Student: The target is a plasmid stabilization protein from Hyphomicrobiales, or possibly one domain of it. Where does the antibody Fv sit?

Tutor: On a mostly helical surface that mixes charged and hydrophobic side chains. All structures and binding effects here are predictions; nothing is measured.

Student: The target sequence is: MIVVLTNEAKADLERIGDFIAADNPRRAETFIAELLDRCLRLAEMPQAYPLIPRYEQSGIRRRPYENYLVFYRVTQTRVEILHILNGAQDYESILFPQS

The starting Fv is: VH: EVQLVQSGAEVKKPGASVKVSCKASGYTFTSYAIYWVRQAPGQGLEWIGEINPQNGTTNFNEKFKSRATLTVDTSTSTAYLELSSLRSEDTAVYYCARSRLRNYWGQGTLVTVSS VL: DIQMTQSPSSLSASVGDRVTITCKASQNVEAAYAWFQQKPGKAPKGLIRSNLFLQSGVPSRFSGSGSGTDFTLTISSLQPEDFATYYCQQPKDDPDTFGQGTKVEIK

Structure prediction before any mutation:
Amino acid sequence: MIVVLTNEAKADLERIGDFIAADNPRRAETFIAELLDRCLRLAEMPQAYPLIPRYEQSGIRRRPYENYLVFYRVTQTRVEILHILNGAQDYESILFPQS
Amino acid sequence: EVQLVQSGAEVKKPGASVKVSCKASGYTFTSYAIYWVRQAPGQGLEWIGEINPQNGTTNFNEKFKSRATLTVDTSTSTAYLELSSLRSEDTAVYYCARSRLRNYWGQGTLVTVSS
Amino acid sequence: DIQMTQSPSSLSASVGDRVTITCKASQNVEAAYAWFQQKPGKAPKGLIRSNLFLQSGVPSRFSGSGSGTDFTLTISSLQPEDFATYYCQQPKDDPDTFGQGTKVEIK
């Protein structure tokens, strides 16, 4: 099963890394590597992490790591990383915007 | 657009010093570390060190620590590398770069050390 | 210091070939590594970090694999614009170190 990053998830990783690099450039590299490793490992047990409460029908799951949440969905052939956001954000507004 | 624009080529004699500038634009200068890397002719890339413009904190490759100085001027969004006690083996193209995650590099500054 | 050793040091290939470049770190760097492309007379350009983060504007024919000490950059279908020297880098420990480079020549 292949893991893929959406453009939104890539932008999230850039923002997280650049935020950390302002204080600790070395930690930015190691932390982004840790996040990416956690994304890759989702392919091992794609359904191990719960669906978002109150939004279960979206099929979007969340994996915590440190202060961040990895939001992903599982298709027949791939794990799609949709966003990586700070758990303190209003991430529901980002994932489920009103039309 | 993020840009790093470096000062022009330099020719120096052994024992002199050189100061290379790197002017940043298109982003908030104090939010990102600046890295310095050099490349001798026909050779690979060598990391010199890094500086955090927010607080002036530096890390150096031990090889350069006694001769290299990294500074910033936040009012002009400019980073500087100064290398002292130059030798012929310091002949190289010197690069500044922003952020290891998404990389933006200056165009390079050729420093030639010859007697 | 962590030494980064690339192989091969150079290669010649035809347009459309699959090209594989390997890098070995002297110590475990986990997934903290990057690949760079450098064309003659130009600054290096980032390609991919940690297997998954393809840099902006980098074609999908570039991919990375491996972790720990052994890493691979693959170009699935070599194009004329891919003539360049490729470097791996570890930024985990001071000093950051680069592999010695792999020169890719188009036949």
């Amino acid at each position: 099963m292949i893991v893929v990053l959406t453009n939104e998830a890539k932008a999230d990783l850039e923002r997280i890394g650049d935020f950390i690099a302002a204080d600790n450039p070395r930690r930015a590299e190691t932390f982004i590597a840790e996040l990416l490793d956690r994304c890759l490992r989702l392919a091992e047990m794609p359904q191990a992490y719960p669906l978002i409460p109150r939004y279960e029908q979206s099929g979007i799951r969340r994996r915590p790591y440190e202060n961040y949440l990895v939001f992903y969905r599982v298709t027949q052939t791939r794990v799609e990383i949709l966003h990586i956001l700070n758990g303190a954000q209003d991430y529901e507004s980002i994932l489920f915007p009103q039309s | 657009e993020v840009q790093l624009v470096q000062s022009g080529a330099e020719v120096k004699k052994p024992g002199a010093s050189v100061k290379v500038s790197c002017k940043a634009s298109g982003y908030t200068f104090t939010s990102y570390a600046i890295y310095w890397v050099r490349q001798a002719p026909g050779q690979g890339l060598e990391w010199i060190g890094e500086i955090n413009p927010q607080n002036g904190t530096t890390n150096f490759n031990e090889k350069f620590k006694s001769r290299a100085t990294l500074t910033v001027d936040t009012s002009t969004s400019t980073a500087y590398l100064e290398l002292s006690s130059l030798r012929s083996e310091d002949t190289a193209v010197y690069y500044c770069a922003r952020s290891r995650l998404r990389n933006y590099w200056g165009q390079g500054t050729l420093v030639t050390v010859s007697s | 210091d962590i030494q980064m050793t690339q192989s091969p040091s150079s290669l010649s290939a035809s347009v459309g070939d699959r090209v594989t470049i390997t890098c070995k770190a002297s110590q475990n760097v986990e997934a903290a590594y990057a690949w760079f492309q450098q064309k003659p007379g130009k600054a290096p350009k980032g390609l991919i970090r940690s297997n998954l983060f393809l840099q902006s504007g980098v074609p999908s024919r570039f991919s990375g694999s491996g972790s720990g000490t052994d890493f691979t950059l693959t170009i699935s279908s070599l194009q004329p614009e891919d003539f360049a020297t490729y470097y791996c880098q570890q930024p985990k420990d001071d000093p950051d170190t680069f592999g010695q480079g792999t020169k890719v020549e188009i036949k």

Tutor: H: and L: mark the binder's heavy and light chains, numbered sequentially; unprefixed residues are the target's. Each candidate is built on, and compared with, the current lead.

Student: Take H:Q54K + L:P91Y. The CDR-H2 glutamine grazes A22 and D23; the CDR-L3 proline packs against E29 and makes a backbone hydrogen bond to R26.

Tutor: Together they are expected to enhance affinity greatly, and both carry forward. H:K54 forms a salt bridge with D23 and bonds to the A22 backbone. L:Y91 keeps the proline's contacts and adds A33. Charge pairing and broader packing may both contribute.

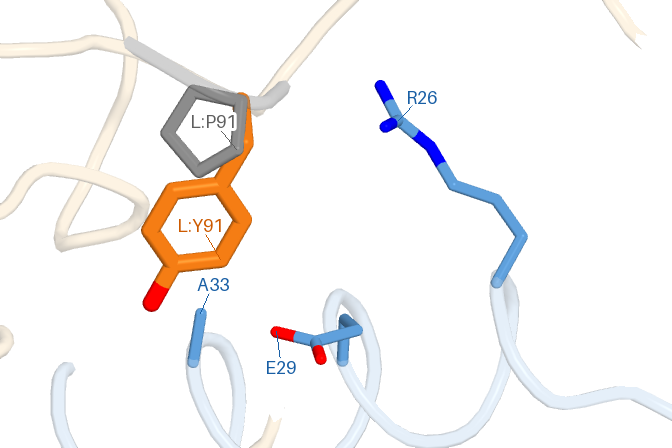
L:P91Y near R26, E29 and A33, with the old side chain gray, the new orange and target residues blue. The close-ups each come from a single predicted structure, whose polar contacts are dashed; the text goes by what most predictions agree on, which may be fewer bonds.

Student: What about H:Y35F + L:A31L? The tyrosine has no lasting target contact; the CDR-L1 alanine rests against D37.

Tutor: This candidate is expected to be a much weaker binder. L:L31 adds L36 and L40, but H:R100 loses G17 and D18, and H:L101 loses L13. Either substitution might be displacing CDR-H3.

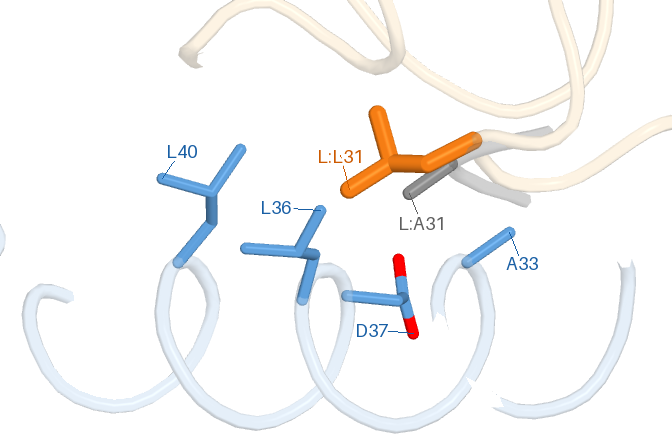
L:A31L beside A33, L36, D37 and L40.

Student: And H:S31N + L:N51A? The CDR-H1 serine brushes A21, and the CDR-L2 asparagine lies against L40.

Tutor: The modelled interaction gets stronger, so this becomes the current lead. H:N31 lightly touches A21, A22 and P25, L:A51 keeps L40, and L:S67 gains a hydrogen bond to D37. Alanine may suit a leucine neighbor better than a polar amide does.

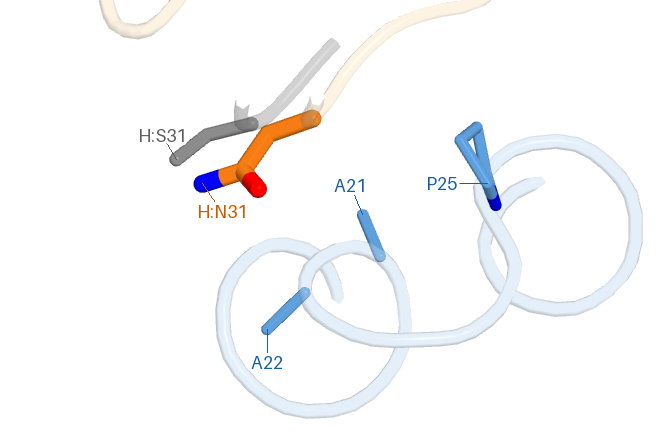
H:S31N beside A21, A22 and P25.

Student: In H:R102L + L:L54Y, the CDR-H3 arginine has salt bridges to E14 and D18, and the CDR-L2 leucine a backbone hydrogen bond to K10. What happens?

Tutor: The pair is predicted to be advantageous and joins the lead. Neither new residue holds a steady contact, but H:R100 gains packing against A28 and I32. Perhaps the loop seats better, though the contacts explain this poorly.

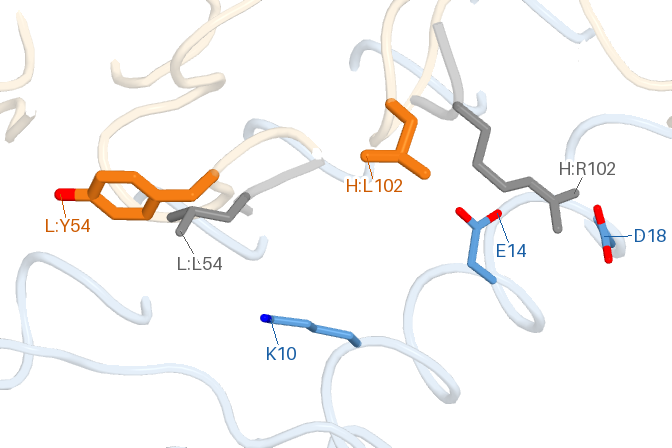
H:R102L + L:L54Y, shown with K10, E14 and D18.

Student: How about H:N52Y + L:D94E? The CDR-H2 asparagine packs against P25; the CDR-L3 aspartate pairs with R26.

Tutor: They are predicted to be tolerated, without gain, so the lead stays. H:Y52 adds a bond to the A21 backbone and L:E94 keeps the salt bridge. Lost packing elsewhere may offset the extra bond.

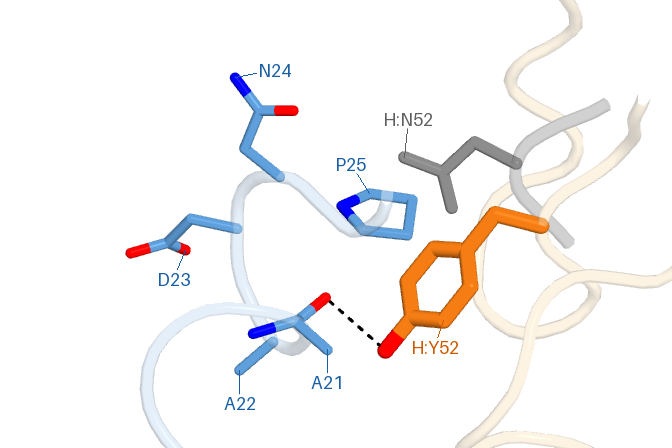
H:N52Y near A21, A22, D23 and P25.

Student: Consider H:E50Y + H:S99N. The CDR-H2 glutamate forms a salt bridge with R26; the CDR-H3 serine skims E29.

Tutor: Expected affinity is about unchanged. H:Y50 packs against R26 without the charge pairing, and H:N99 still only skims E29. That bridge seems dispensable, perhaps because L:D94 and L:D96 also engage R26.

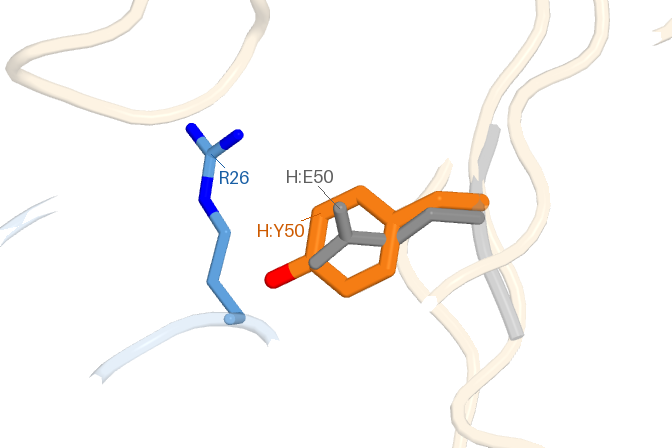
H:E50Y beside R26.

Student: What of H:L101M + L:L52I? The CDR-H3 leucine contacts L13, E14 and I32; the CDR-L2 leucine covers V3, L5, L36 and L40.

Tutor: The candidate is inferior by the score. H:M101 keeps the same partners, but L:I52 loses V3, and H:R100 loses A28 and its bond to G17. Shape apparently matters here as well as hydrophobicity.

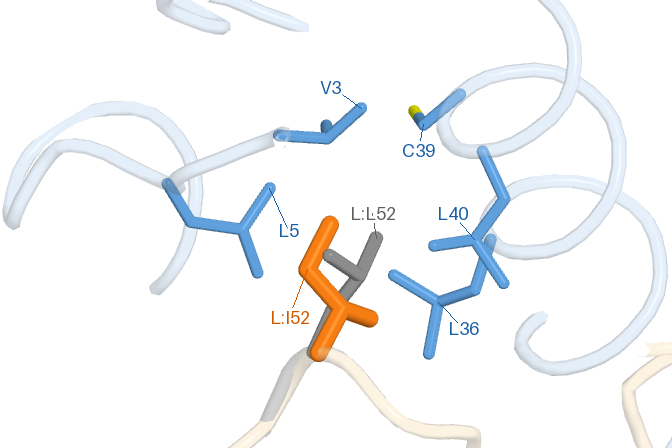
L:L52I among V3, L5, L36 and L40.

Student: Now H:R100K + L:R49G. H:R100 bonds to the G17 backbone, pairs with D18 and packs against A28, E29 and I32. L:R49, in the framework, pairs with E29.

Tutor: That is expected to reduce affinity sharply. H:K100 retains only E29, and L:G49 has no stable contact. Losing both salt bridges and much of the packing is the likely cost.

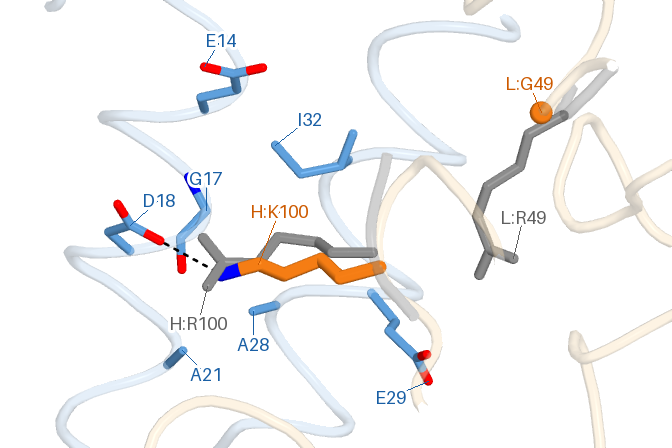
H:R100K, shown with G17, D18, A28, E29 and I32.

Student: And H:S99R + L:Y91M? The serine just reaches E29; the tyrosine has its backbone bond to R26 and packs against A33.

Tutor: The modelled interaction gets weaker. H:R99 pairs with E29 but sits near the like-charged R26, while L:R49 loses its E29 bridge. L:M91 only grazes R26. The new bridge may merely replace an old one while the tyrosine's contacts vanish.

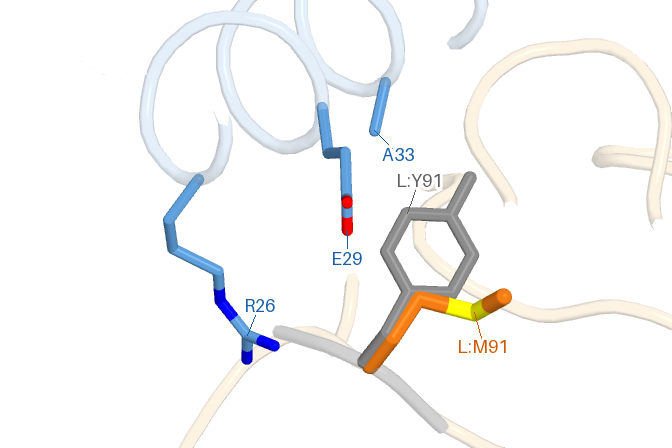
L:Y91M near R26, E29 and A33.

Student: How does H:R100P + L:R49K fare? These arginines hold the bridges to D18 and E29, respectively.

Tutor: It is predicted to be severely damaging. H:P100 contacts only E29, and L:K49 brushes L36 without bridging E29. Proline cannot donate hydrogen bonds, and positive charge alone seems not to reproduce what L:R49 does.

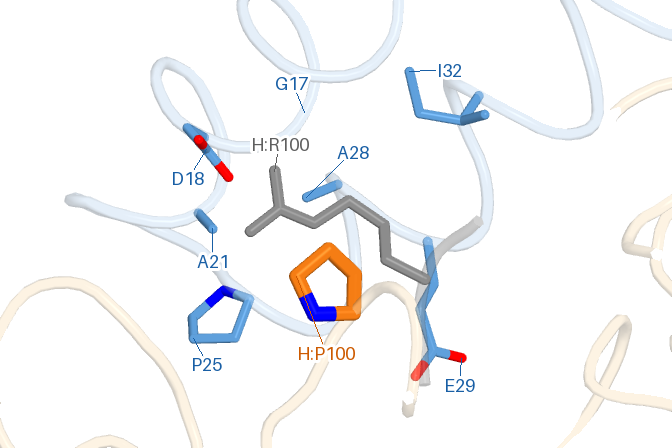
H:R100P, shown with G17, D18, E29 and I32.

Student: Take H:N31Q + L:Y91Q. The asparagine lightly touches D18, A21 and P25; the tyrosine engages R26 and A33.

Tutor: A far weaker binder is expected. H:Q31 makes the same faint contacts, whereas L:Q91 loses A33 and the R26 bond. The L:R49 bridge disappears again, suggesting that the ring helps organize this region.

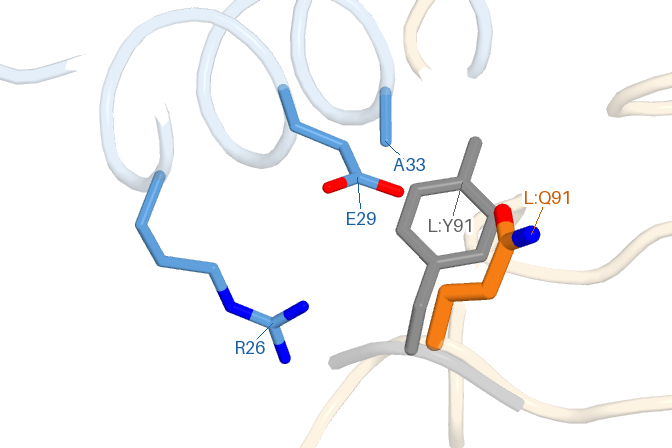
L:Y91Q near R26, E29 and A33.

Student: What about L:A31V + L:D94Y, where the alanine meets D37 and the aspartate pairs with R26?

Tutor: The score is about level, so neither is kept. L:V31 adds A33 and L36, and L:Y94 packs against R26 without a salt bridge. Extra packing may balance the lost charge, or that bridge may be redundant.

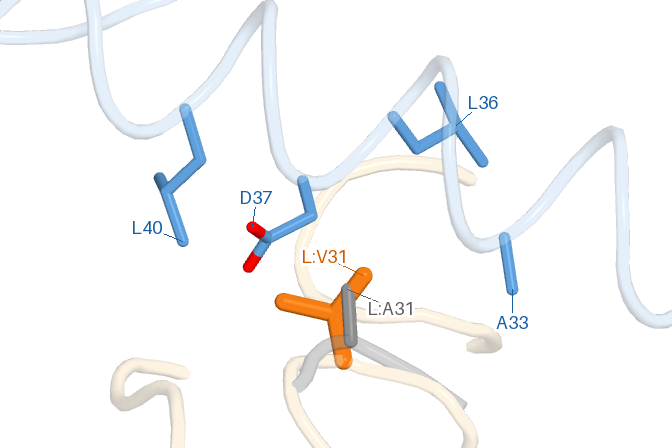
L:A31V beside A33, L36, D37 and L40.

Student: Then H:Y32K + H:E50L? The CDR-H1 tyrosine hydrogen-bonds to E14, and the glutamate bridges to R26.

Tutor: The modelled interaction hardly changes. H:K32 pairs with E14 and D18, but H:L50 only grazes P25 and R26, and H:R100 loses G17. The gains and losses plausibly cancel.

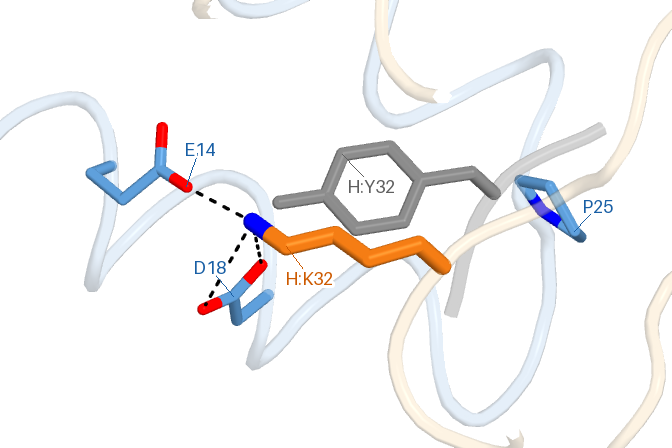
H:Y32K near E14, D18 and P25.

Student: Consider H:R100K + H:L101E. The arginine spans G17, D18, A28, E29 and I32; the leucine lies against L13, E14 and I32.

Tutor: These are expected to reduce affinity. H:K100 does pair with D18 here, with backbone-mediated bonds to E14 and E29, but lacks the arginine's packing. H:E101 gives up hydrophobic contact and approaches E14, which probably repels it.

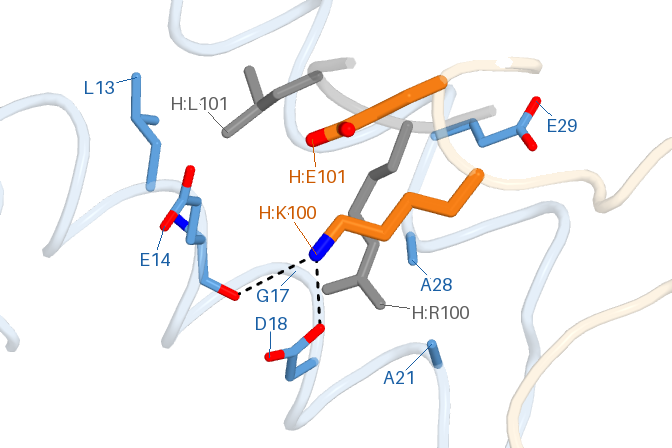
H:R100K + H:L101E near L13, E14, D18 and E29.

Student: And H:N31R + L:L52Y? The asparagine skims D18, A21 and P25; the leucine covers V3, L5, L36 and L40.

Tutor: The pair is predicted to be damaging. H:R31 packs against A22, and L:Y52 keeps the leucine's partners while bonding to the V3 backbone. However, CDR-H3 loses contacts with G17, I32 and L13, so the added bulk may shift the Fv.

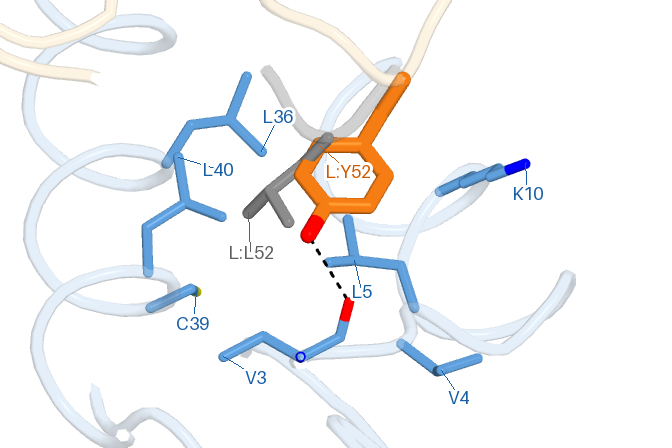
L:L52Y among V3, L5, L36 and L40.

Student: What of H:R100A + L:L52P? The arginine reaches from D18 to I32, and the leucine spans the patch from V3 to L40.

Tutor: The modelled interaction gets much weaker. H:A100 has only a backbone bond to E29, and L:P52 loses L36. Both side chains are probably too short to fill their sites.

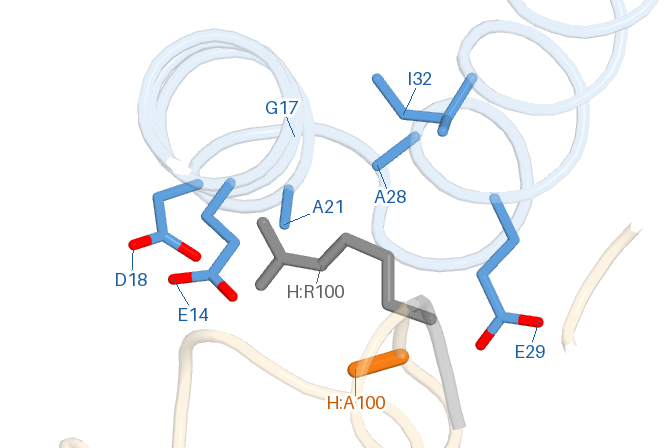
H:R100A, shown with G17, D18, E29 and I32.

Student: How about H:N31Y + H:N52Y? The first asparagine brushes D18, A21 and P25; the second packs against P25.

Tutor: This is expected to be a weaker binder. H:Y31 makes only light contact, and H:Y52 adds R26 while H:E50 loses packing there. Since H:N52Y appears in an earlier neutral pair, H:Y31 or the two rings together may be responsible.

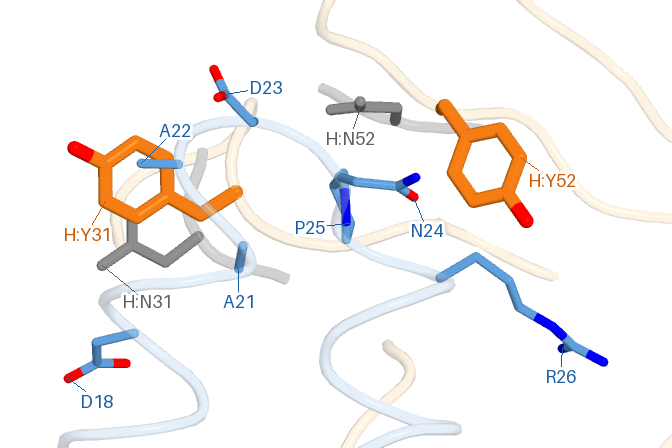
H:N31Y + H:N52Y near D18, A21, P25 and R26.

Student: And H:A33F + L:L52Y? The CDR-H1 alanine grazes P25 and E29; the leucine contacts V3, L5, L36 and L40.

Tutor: It is far inferior by the score. H:F33 packs against P25 and R26, but L:Y52 keeps only L40, and L:Y91 loses its R26 bond. The same tyrosine keeps its patch when paired with H:N31R, so the phenylalanine may be prying the interface open.

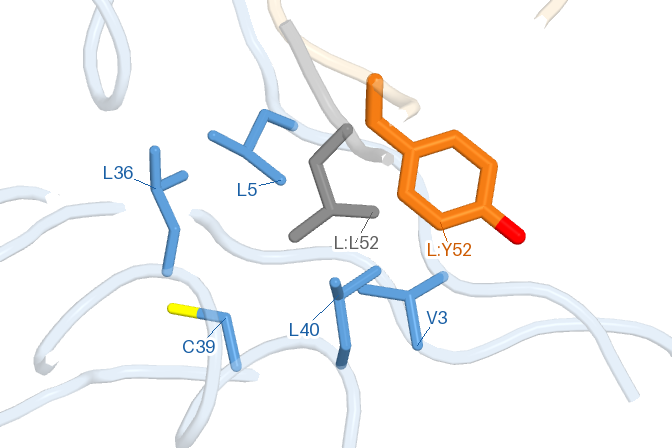
L:L52Y, shown with V3, L5, L36 and L40.

Student: Which design is best overall?

Tutor: The one carrying H:S31N + H:Q54K + H:R102L + L:N51A + L:L54Y + L:P91Y. It is expected to be a much stronger binder than the start, and its interface is confidently predicted.

Its sequence is: VH: EVQLVQSGAEVKKPGASVKVSCKASGYTFTNYAIYWVRQAPGQGLEWIGEINPKNGTTNFNEKFKSRATLTVDTSTSTAYLELSSLRSEDTAVYYCARSRLLNYWGQGTLVTVSS VL: DIQMTQSPSSLSASVGDRVTITCKASQNVEAAYAWFQQKPGKAPKGLIRSALFYQSGVPSRFSGSGSGTDFTLTISSLQPEDFATYYCQQYKDDPDTFGQGTKVEIK

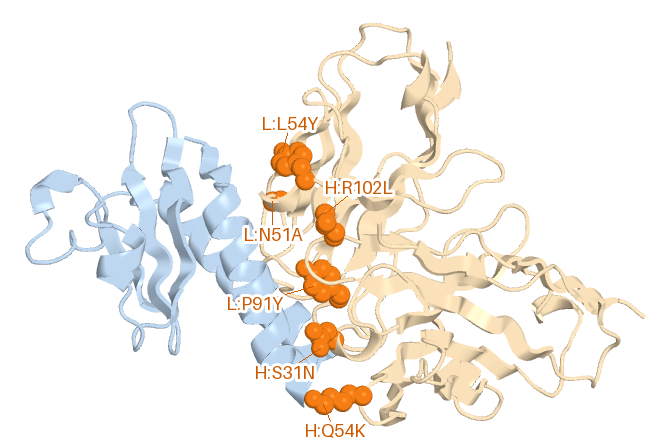
The final complex, with the target pale blue, the binder pale orange and side chains that differ from the start as orange spheres.

Student: So what does this target want from a binder?

Tutor: Substitutions come in pairs, so individual credit is uncertain. Still, the predictions favor arginine at H:100, pairing with D18 and packing toward I32, and arginine at L:49 facing E29. They favor leucine at H:101 against L13 and I32, leucine at L:52 over V3, L5, L36 and L40, and tyrosine at L:91 by R26 and A33. Lysine at H:54 and alanine at L:51 also appear to fit.

R26 has several acidic partners, and either H:E50 or L:D94 seems replaceable. The predictions argue against shortening H:R100, placing an acid at H:101 beside E14, reshaping L:L52, or adding large side chains at H:31 or H:33. New contacts tend not to pay when CDR-H3 loses its own.